Biochemist: A phenylalanine in a glycine-rich loop marks this site on the target, an ATP-binding protein from Streptomyces.

The target sequence is: MATHTAPEIQEMGCHDARAEVRAVVEAACRLRSGQARRFREDALLVAGELTSNAILHGGGLTRFNARIEDGSLLVQVSDRSMTAPHLVRHDPGLPGGFGWMITQRLASHVSVDIQPDGKTVTAVLALP

The starting minibinder, 64 residues long, is: MKPKSEMNKVEKELLAQLEHSKEKLRFFRKDKKEVPYGSIQWRQAVAYINLAKSKIAGFEALLA

Here is the predicted structure of the unmutated complex.
């Protein structure tokens, strides 16, 4: 394809990702418990960190998906970088690097799939 | 600040980044209160709080 990655620019940004996560969580957690509210806040934090890392450090957000599967919320974010998001580095001047710490603390599982054209990070959050 | 329905795509992205920064500020303020004063974790929380405040100010200025 001659046009570089034009679809990624047109498909989704942080605004759309936040809206999608909110909609999926609201449909799944209709109760107004404090647990459901906290879950929504955690889901938005994780989605925000994953999409921000893709945009700032991953060469652009190429795909976003949020869905409920087997009692969990799955948030999947793809970008153009084949570099695995890594372990801990204490570098407070790099805002995107710290997003991994929030995601690792809040998700019950995080996985990375590296492909020839980028990577996909999947975070799994157990529904309350 | 104008209603979200009147914002263009760039303004909506700036607003999303602002809201995310506010969420991180709240998260790390809680983290700072829950870890031992002066610990490595406490110092990290302070650094994240300061960074989040700076980003909030910057995004608010761009949206003004």
């Amino acid at each position: 394809m001659a046009t570089h990655t034009a679809p990624e620019i047109q498909e989704m940004g942080c605004h759309d990702a936040r809206a999608e996560v909110r909609a999926v969580v609201e449909a799944a957690c209709r109760l107004r418990s404090g647990q459901a509210r906290r879950f929504r806040e955690d889901a938005l934090l994780v989605a925000g960190e994953l999409t921000s890392n893709a945009i700032l450090h991953g060469g652009g957000l190429t795909r976003f998906n949020a869905r409920i599967e087997d009692g969990s919320l799955l948030v999947q974010v793809s970008d153009r970088s084949m570099t695995a998001p890594h372990l801990v580095r204490h570098d407070p001047g790099l805002p995107g690097g710290f997003g991994w710490m929030i995601t690792q603390r809040l998700a019950s599982h995080v996985s990375v799939d590296i492909q020839p054209d980028g990577k996909t990070v999947t975070a799994v959050l157990a529904l309350p | 600040m104008k209603p979200k329905s009147e914002m263009n795509k760039v303004e909506k992205e700036l607003l999303a980044q602002l809201e995310h920064s506010k969420e991180k500020l709240r998260f790390f303020r809680k983290d700072k209160k829950e870890v031992p004063y002066g610990s490595i974790q406490w110092r990290q929380a302070v650094a994240y709080i300061n960074l989040a405040k700076s980003k909030i100010a910057g995004f608010e200025a761009l949206l003004a």

How are its variants judged?

Structural biologist: Both the structures and the binding outcomes drawn from them are computed, not measured.

Biochemist: The first trial changes binder Glu13 to Tyr and Ala16 to Trp. What happens?

Structural biologist: Computed binding goes down. On the binder's first helix, Glu13 hydrogen-bonds to the backbone of target Cys14 and His15, and Ala16 rests against both. The variant has no reliable placement, perhaps because large rings fit poorly there.

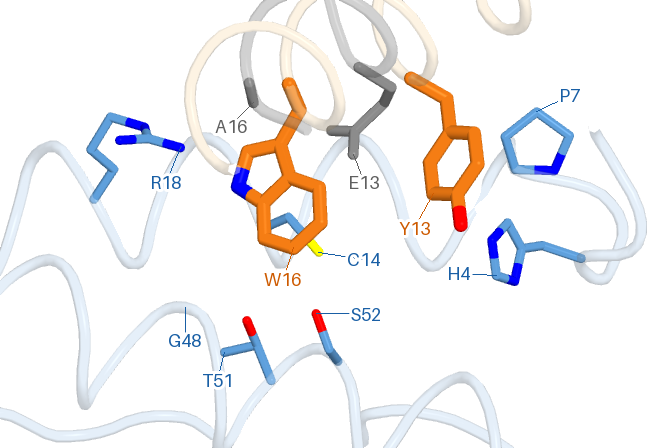
Glu13 to Tyr and Ala16 to Trp, with old side chains gray, new ones orange and target residues, including Cys14 and Arg18, blue. These views use one predicted model apiece and draw its polar contacts as dashes; the text goes by what most predictions agree on, which may be fewer bonds.

Biochemist: What about Glu13 to Lys with Glu23 to Ile?

Structural biologist: The modelled interaction gets much weaker, with no dependable pose. Lysine reverses the charge facing the target backbone, and isoleucine cannot keep Glu23's salt bridge to target Arg18. Either could be responsible.

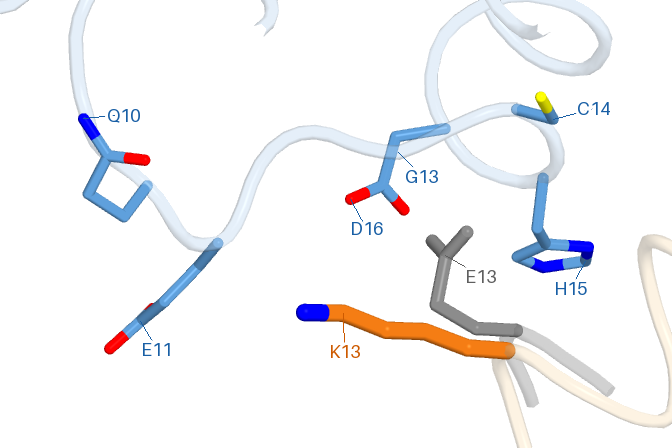
Glu13 to Lys, with target Gly13, Cys14 and His15.

Biochemist: And Ala16 to Gly with Tyr48 to Met?

Structural biologist: Computed binding is about level, so the start remains the current lead. Glycine only grazes the target. On the binder's second helix, methionine keeps Tyr48's contact with target Phe98, the loop phenylalanine, but loses target Met101, apparently at little cost.

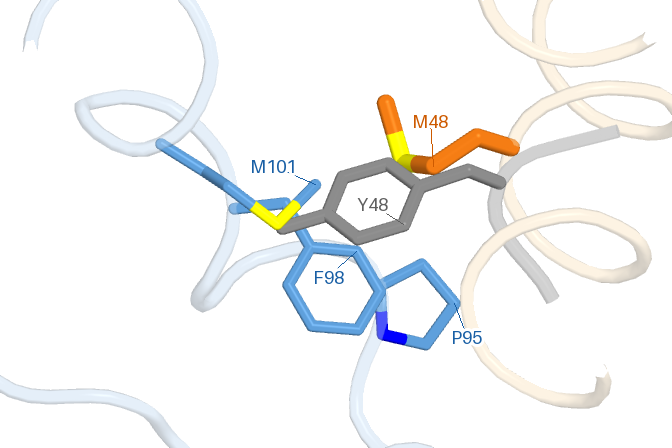
Tyr48 to Met, with target Pro95, Phe98 and Met101.

Biochemist: How do Glu13 to Asp and Phe27 to Val fare?

Structural biologist: That variant is far less likely to bind, by the model, and its position is uncertain. Phe27 normally lies against target Leu45, Ile102, Arg105 and Leu106. Valine may underfill that largely hydrophobic patch, while aspartate may fall short of the backbone Glu13 reaches.

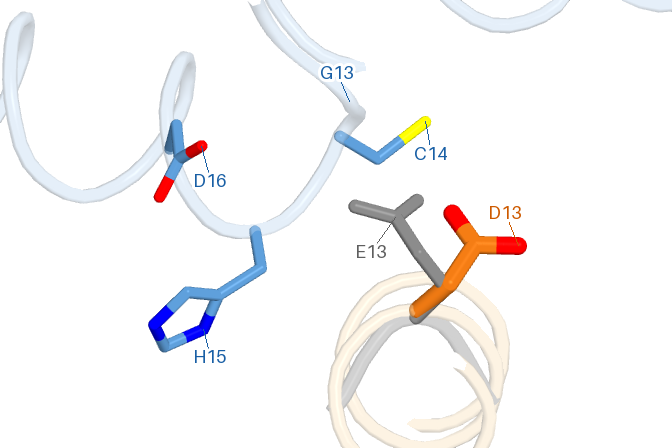
Glu13 to Asp, overlaid on the earlier design's pose, with target Cys14 and His15.

Biochemist: Glu13 to Trp together with Lys24 to Trp?

Structural biologist: These are predicted to impair binding severely. Lys24 originally touches target Ile102, but no trustworthy pose shows where the tryptophans go. Added bulk and the lost carboxylate are both plausible causes.

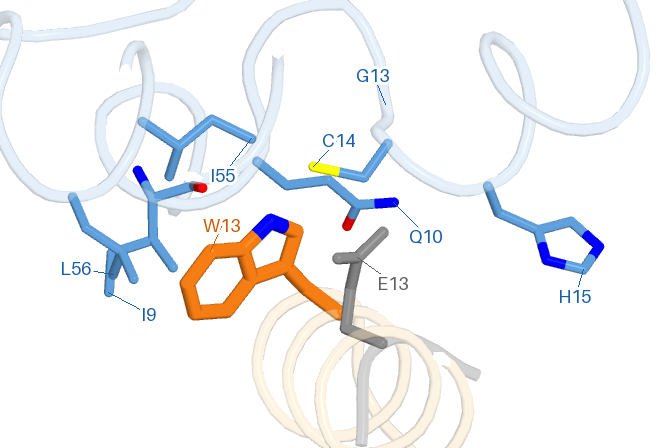
Glu13 to Trp, with target Gly13, Cys14 and His15.

Biochemist: What comes of Glu13 to Ile and Lys24 to Arg?

Structural biologist: The modelled interaction weakens, leaving no clear binding geometry. Arginine preserves the positive charge, whereas isoleucine's side chain cannot hydrogen-bond, so I suspect position 13.

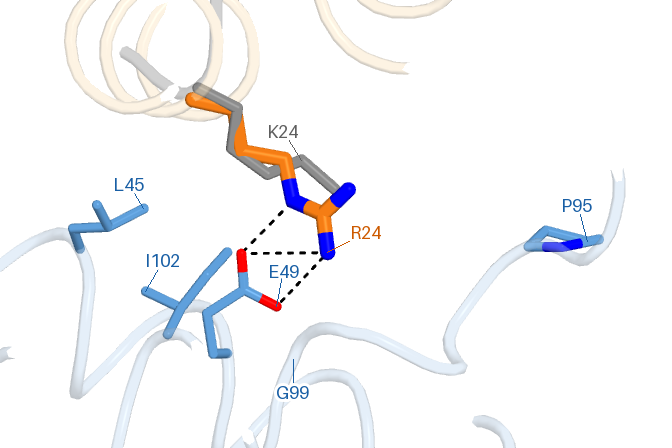
Lys24 to Arg, with target Leu45, Glu49 and Ile102.

Biochemist: And Lys9 to Ile with Glu13 to Tyr?

Structural biologist: Computed binding falls, again without a settled pose. Lys9 only brushes target Gln10, making the loss of Glu13's hydrogen bonds the likelier cause.

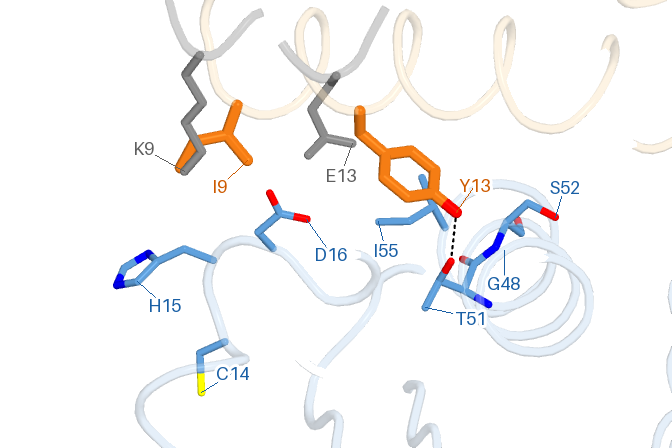
Lys9 to Ile and Glu13 to Tyr, with target Cys14, His15 and Asp16.

Biochemist: What about Glu23 to Asp with Lys24 to Arg?

Structural biologist: Computed binding goes up sharply, and this becomes the current lead. Asp23 keeps the bridge to target Arg18 and the contact with Leu45. Arg24 trades packing against target Ile102 for a salt bridge with Glu49, a natural partner for its guanidinium group. Binder Glu19 and Arg26 also gain contacts with target Arg18 and Glu41, respectively, while binder Tyr48 leaves target Met101. Better charge pairing probably helps, though neither mutation is tested alone.

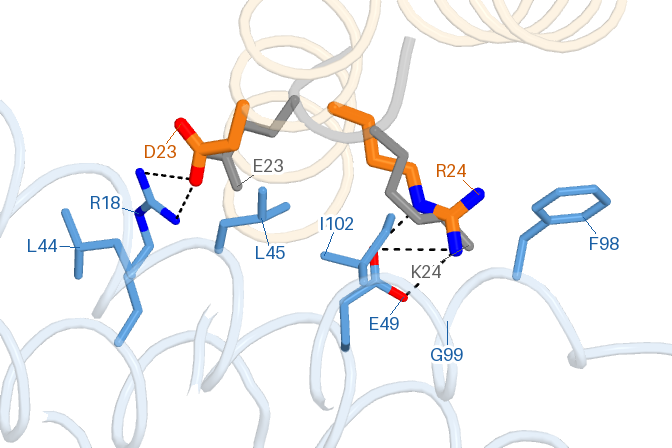
Glu23 to Asp and Lys24 to Arg, with target Arg18, Leu45 and Glu49.

Biochemist: From there, Arg24 to Asn and Asp31 to Tyr?

Structural biologist: By the model, binding is much less likely, and the binder cannot be placed reliably. The mutations remove the charges behind two salt bridges, Arg24's to target Glu49 and Asp31's to target Arg105. This trial cannot separate them.

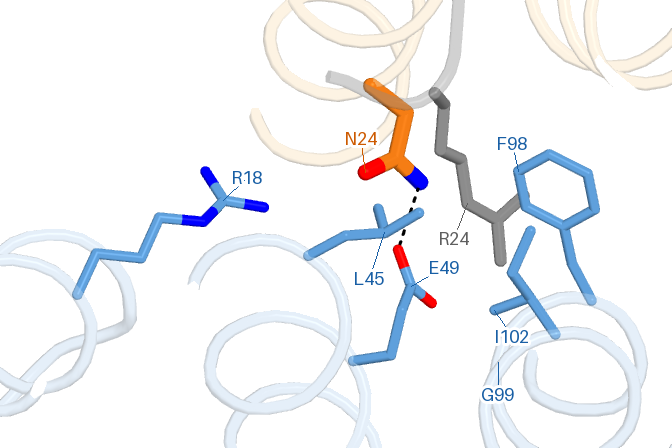
Arg24 to Asn, with target Glu49, Phe98 and Ile102.

Biochemist: How about Lys4 to Glu with Glu19 to Leu?

Structural biologist: The modelled interaction gets stronger, and both carry forward. In a binder loop, Glu4 keeps lysine's contact with target His15 and adds a hydrogen bond to it. Leu19 gives up a salt bridge to target Arg18 but still leans against it. The new hydrogen bond may outweigh that loss.

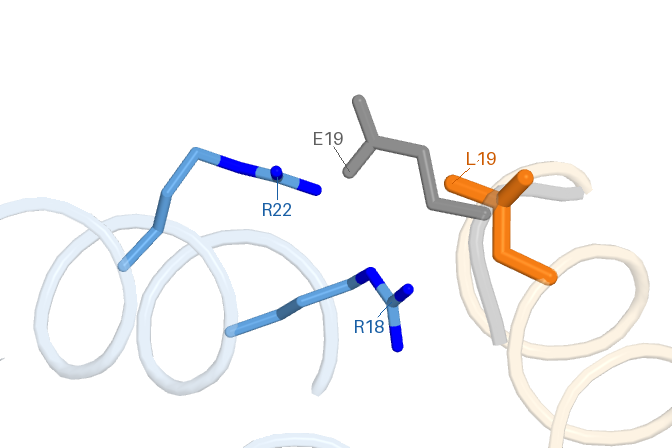
Glu19 to Leu, with target Arg18 and Arg22.

Biochemist: Then Glu4 to His and Glu13 to Ala?

Structural biologist: Computed binding drops steeply. Neither new residue holds a lasting contact, so the hydrogen bonds from both glutamates disappear, presumably loosening the grip around target Cys14 and His15.

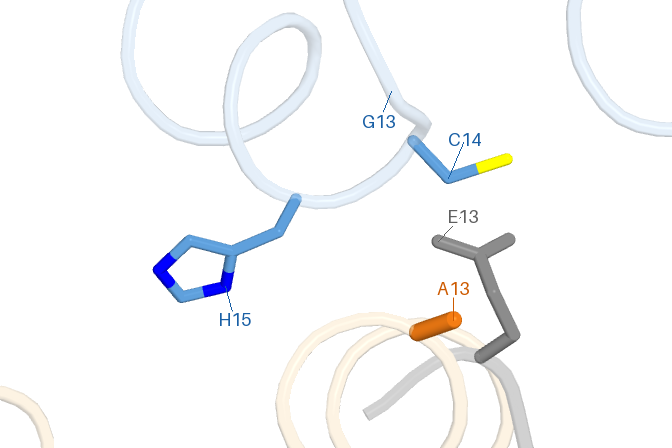
Glu13 to Ala, with target Gly13, Cys14 and His15.

Biochemist: What do Asp31 to Tyr and Tyr48 to Gln do?

Structural biologist: They are predicted to improve binding, and both join the current lead. Tyr31 lies against target Arg105, whose salt bridge passes to binder Glu34. Gln48 retains contact with target Phe98, and its amide hydrogen-bonds to the Pro92 backbone. Binder Phe27 and Gln44 gain packing with target Met101 and Phe98, respectively, and binder Lys30 no longer sits near the like-charged target Arg38. Since Tyr31 is tolerated here, losing Arg24 probably explains the earlier drop with Asn24.

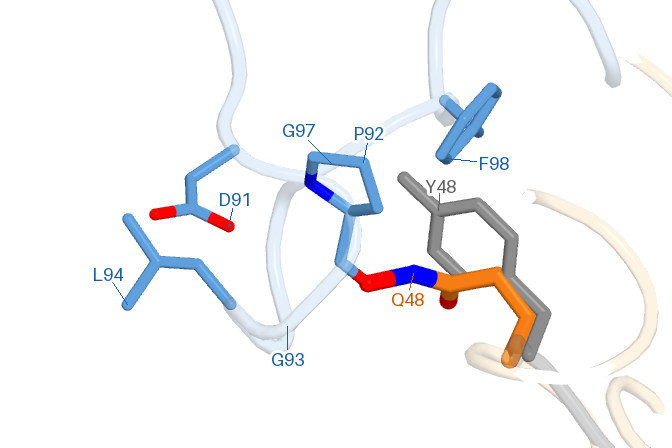
Tyr48 to Gln, with target Pro92 and Phe98.

Biochemist: And Phe28 to Val with Leu51 to Ala?

Structural biologist: Predicted binding hardly moves, so neither is kept. Phe28 touches target Phe98, Met101 and Ile102, whereas valine reaches only Phe98. New contacts from binder Arg24 to target Ile102 and binder Tyr31 to target Phe98 may compensate. Ala51 loses just a glancing touch on target Leu94 and Pro95.

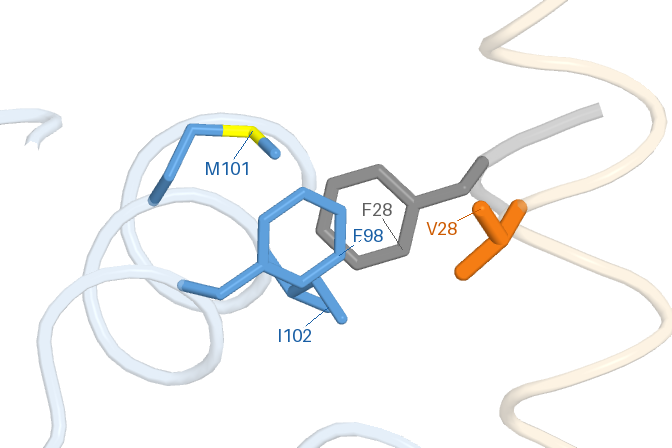
Phe28 to Val, with target Phe98, Met101 and Ile102.

Biochemist: Leu19 to Tyr with Leu51 to Ile?

Structural biologist: The modelled interaction is about as strong, and the current lead stands. Tyrosine rests on target Arg18 as leucine does. Ile51 meets target Gly93 and binder Lys9 bridges to target Glu11, without evident benefit.

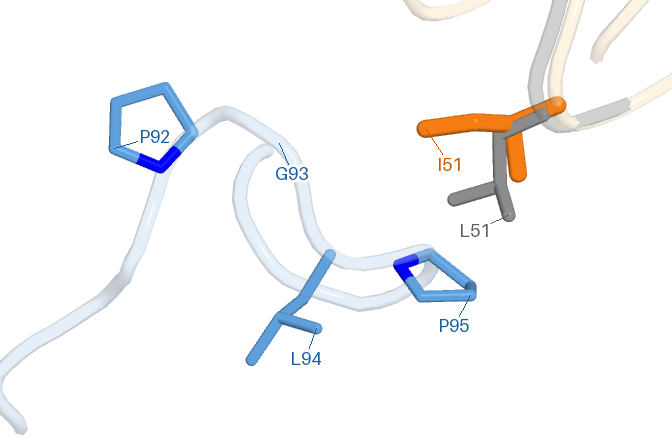
Leu51 to Ile, with target Gly93, Leu94 and Pro95.

Biochemist: What about Phe28 to Ile with Leu51 to Ala?

Structural biologist: Computed binding holds steady, and the pair is set aside. Ile28 keeps only target Phe98, and Ala51 has no stable contact. Binder Arg26 loses its bridge to target Glu41, but added packing by binder Arg24 and Tyr31 may offset the losses.

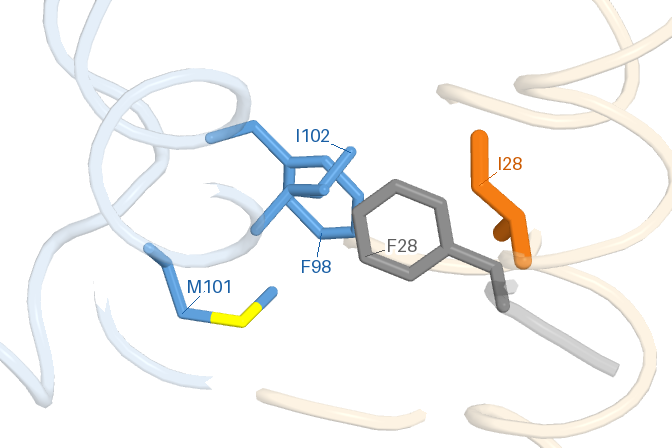
Phe28 to Ile, with target Phe98, Met101 and Ile102.

Biochemist: And Glu34 to Leu with Ala47 to Glu?

Structural biologist: Binding is about equally likely, by the model, so nothing carries forward. Leucine gives up the bridge to target Arg105 and merely skims it, suggesting that bridge is dispensable. Neither residue at binder position 47 engages the target consistently.

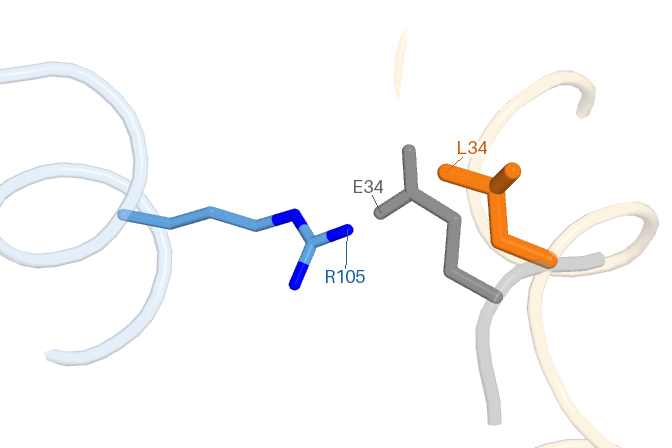
Glu34 to Leu, with target Arg105.

Biochemist: What of Ala16 to Gly with Leu19 to Glu?

Structural biologist: Predicted binding is essentially unchanged, and the current lead stays. Packing fades at target Cys14, His15 and Arg18, while binder Lys9 and His20 pick up contacts with target Glu11 and Cys14. This hints that Glu4 matters more than Leu19 in their shared gain.

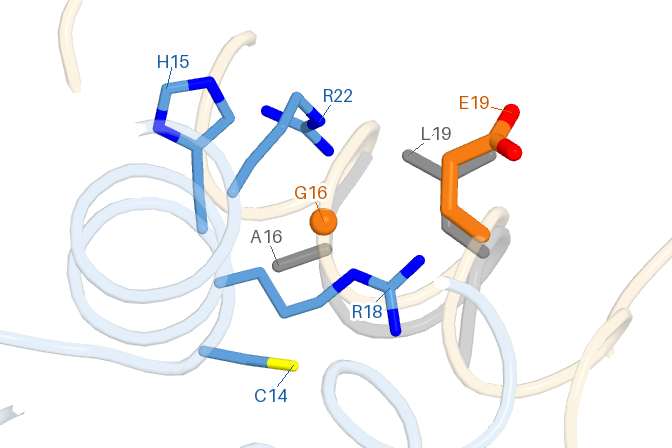
Ala16 to Gly and Leu19 to Glu, with target Cys14, His15 and Arg18.

Biochemist: Which design ranks highest overall?

Structural biologist: The one carrying Lys4 to Glu, Glu19 to Leu, Glu23 to Asp, Lys24 to Arg, Asp31 to Tyr and Tyr48 to Gln. By the model, it is far more likely to bind than the start.

Its sequence is: MKPESEMNKVEKELLAQLLHSKDRLRFFRKYKKEVPYGSIQWRQAVAQINLAKSKIAGFEALLA

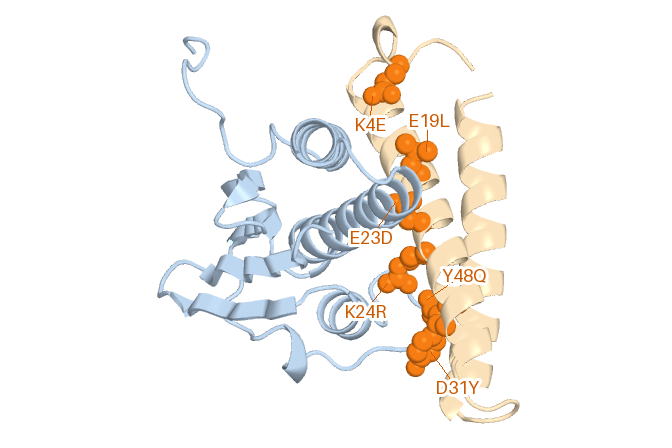
The whole final complex, target pale blue and binder pale orange, with side chains that differ from the start as orange spheres.

Biochemist: So what does this target want from a binder?

Structural biologist: The predictions favor Glu13 against the backbone of target Cys14 and His15, supported by Glu4. They favor complementary charges, with Asp23 facing target Arg18 and Arg24 facing target Glu49, and a large hydrophobic residue, Phe27, over target Leu45, Ile102 and Leu106. Tyr31 against target Arg105 and Gln48 at the target's Phe98 loop are favored as a pair.

Binder positions 19, 34, 47 and 51 look permissive, 28 accepts smaller hydrophobic residues, and 16 seems safest kept small. The changes to avoid are shrinking Phe27, removing the charges at 23 or 24 and, above all, replacing Glu13. These are inferences from paired mutations, but every variant lacking that glutamate has weaker computed binding.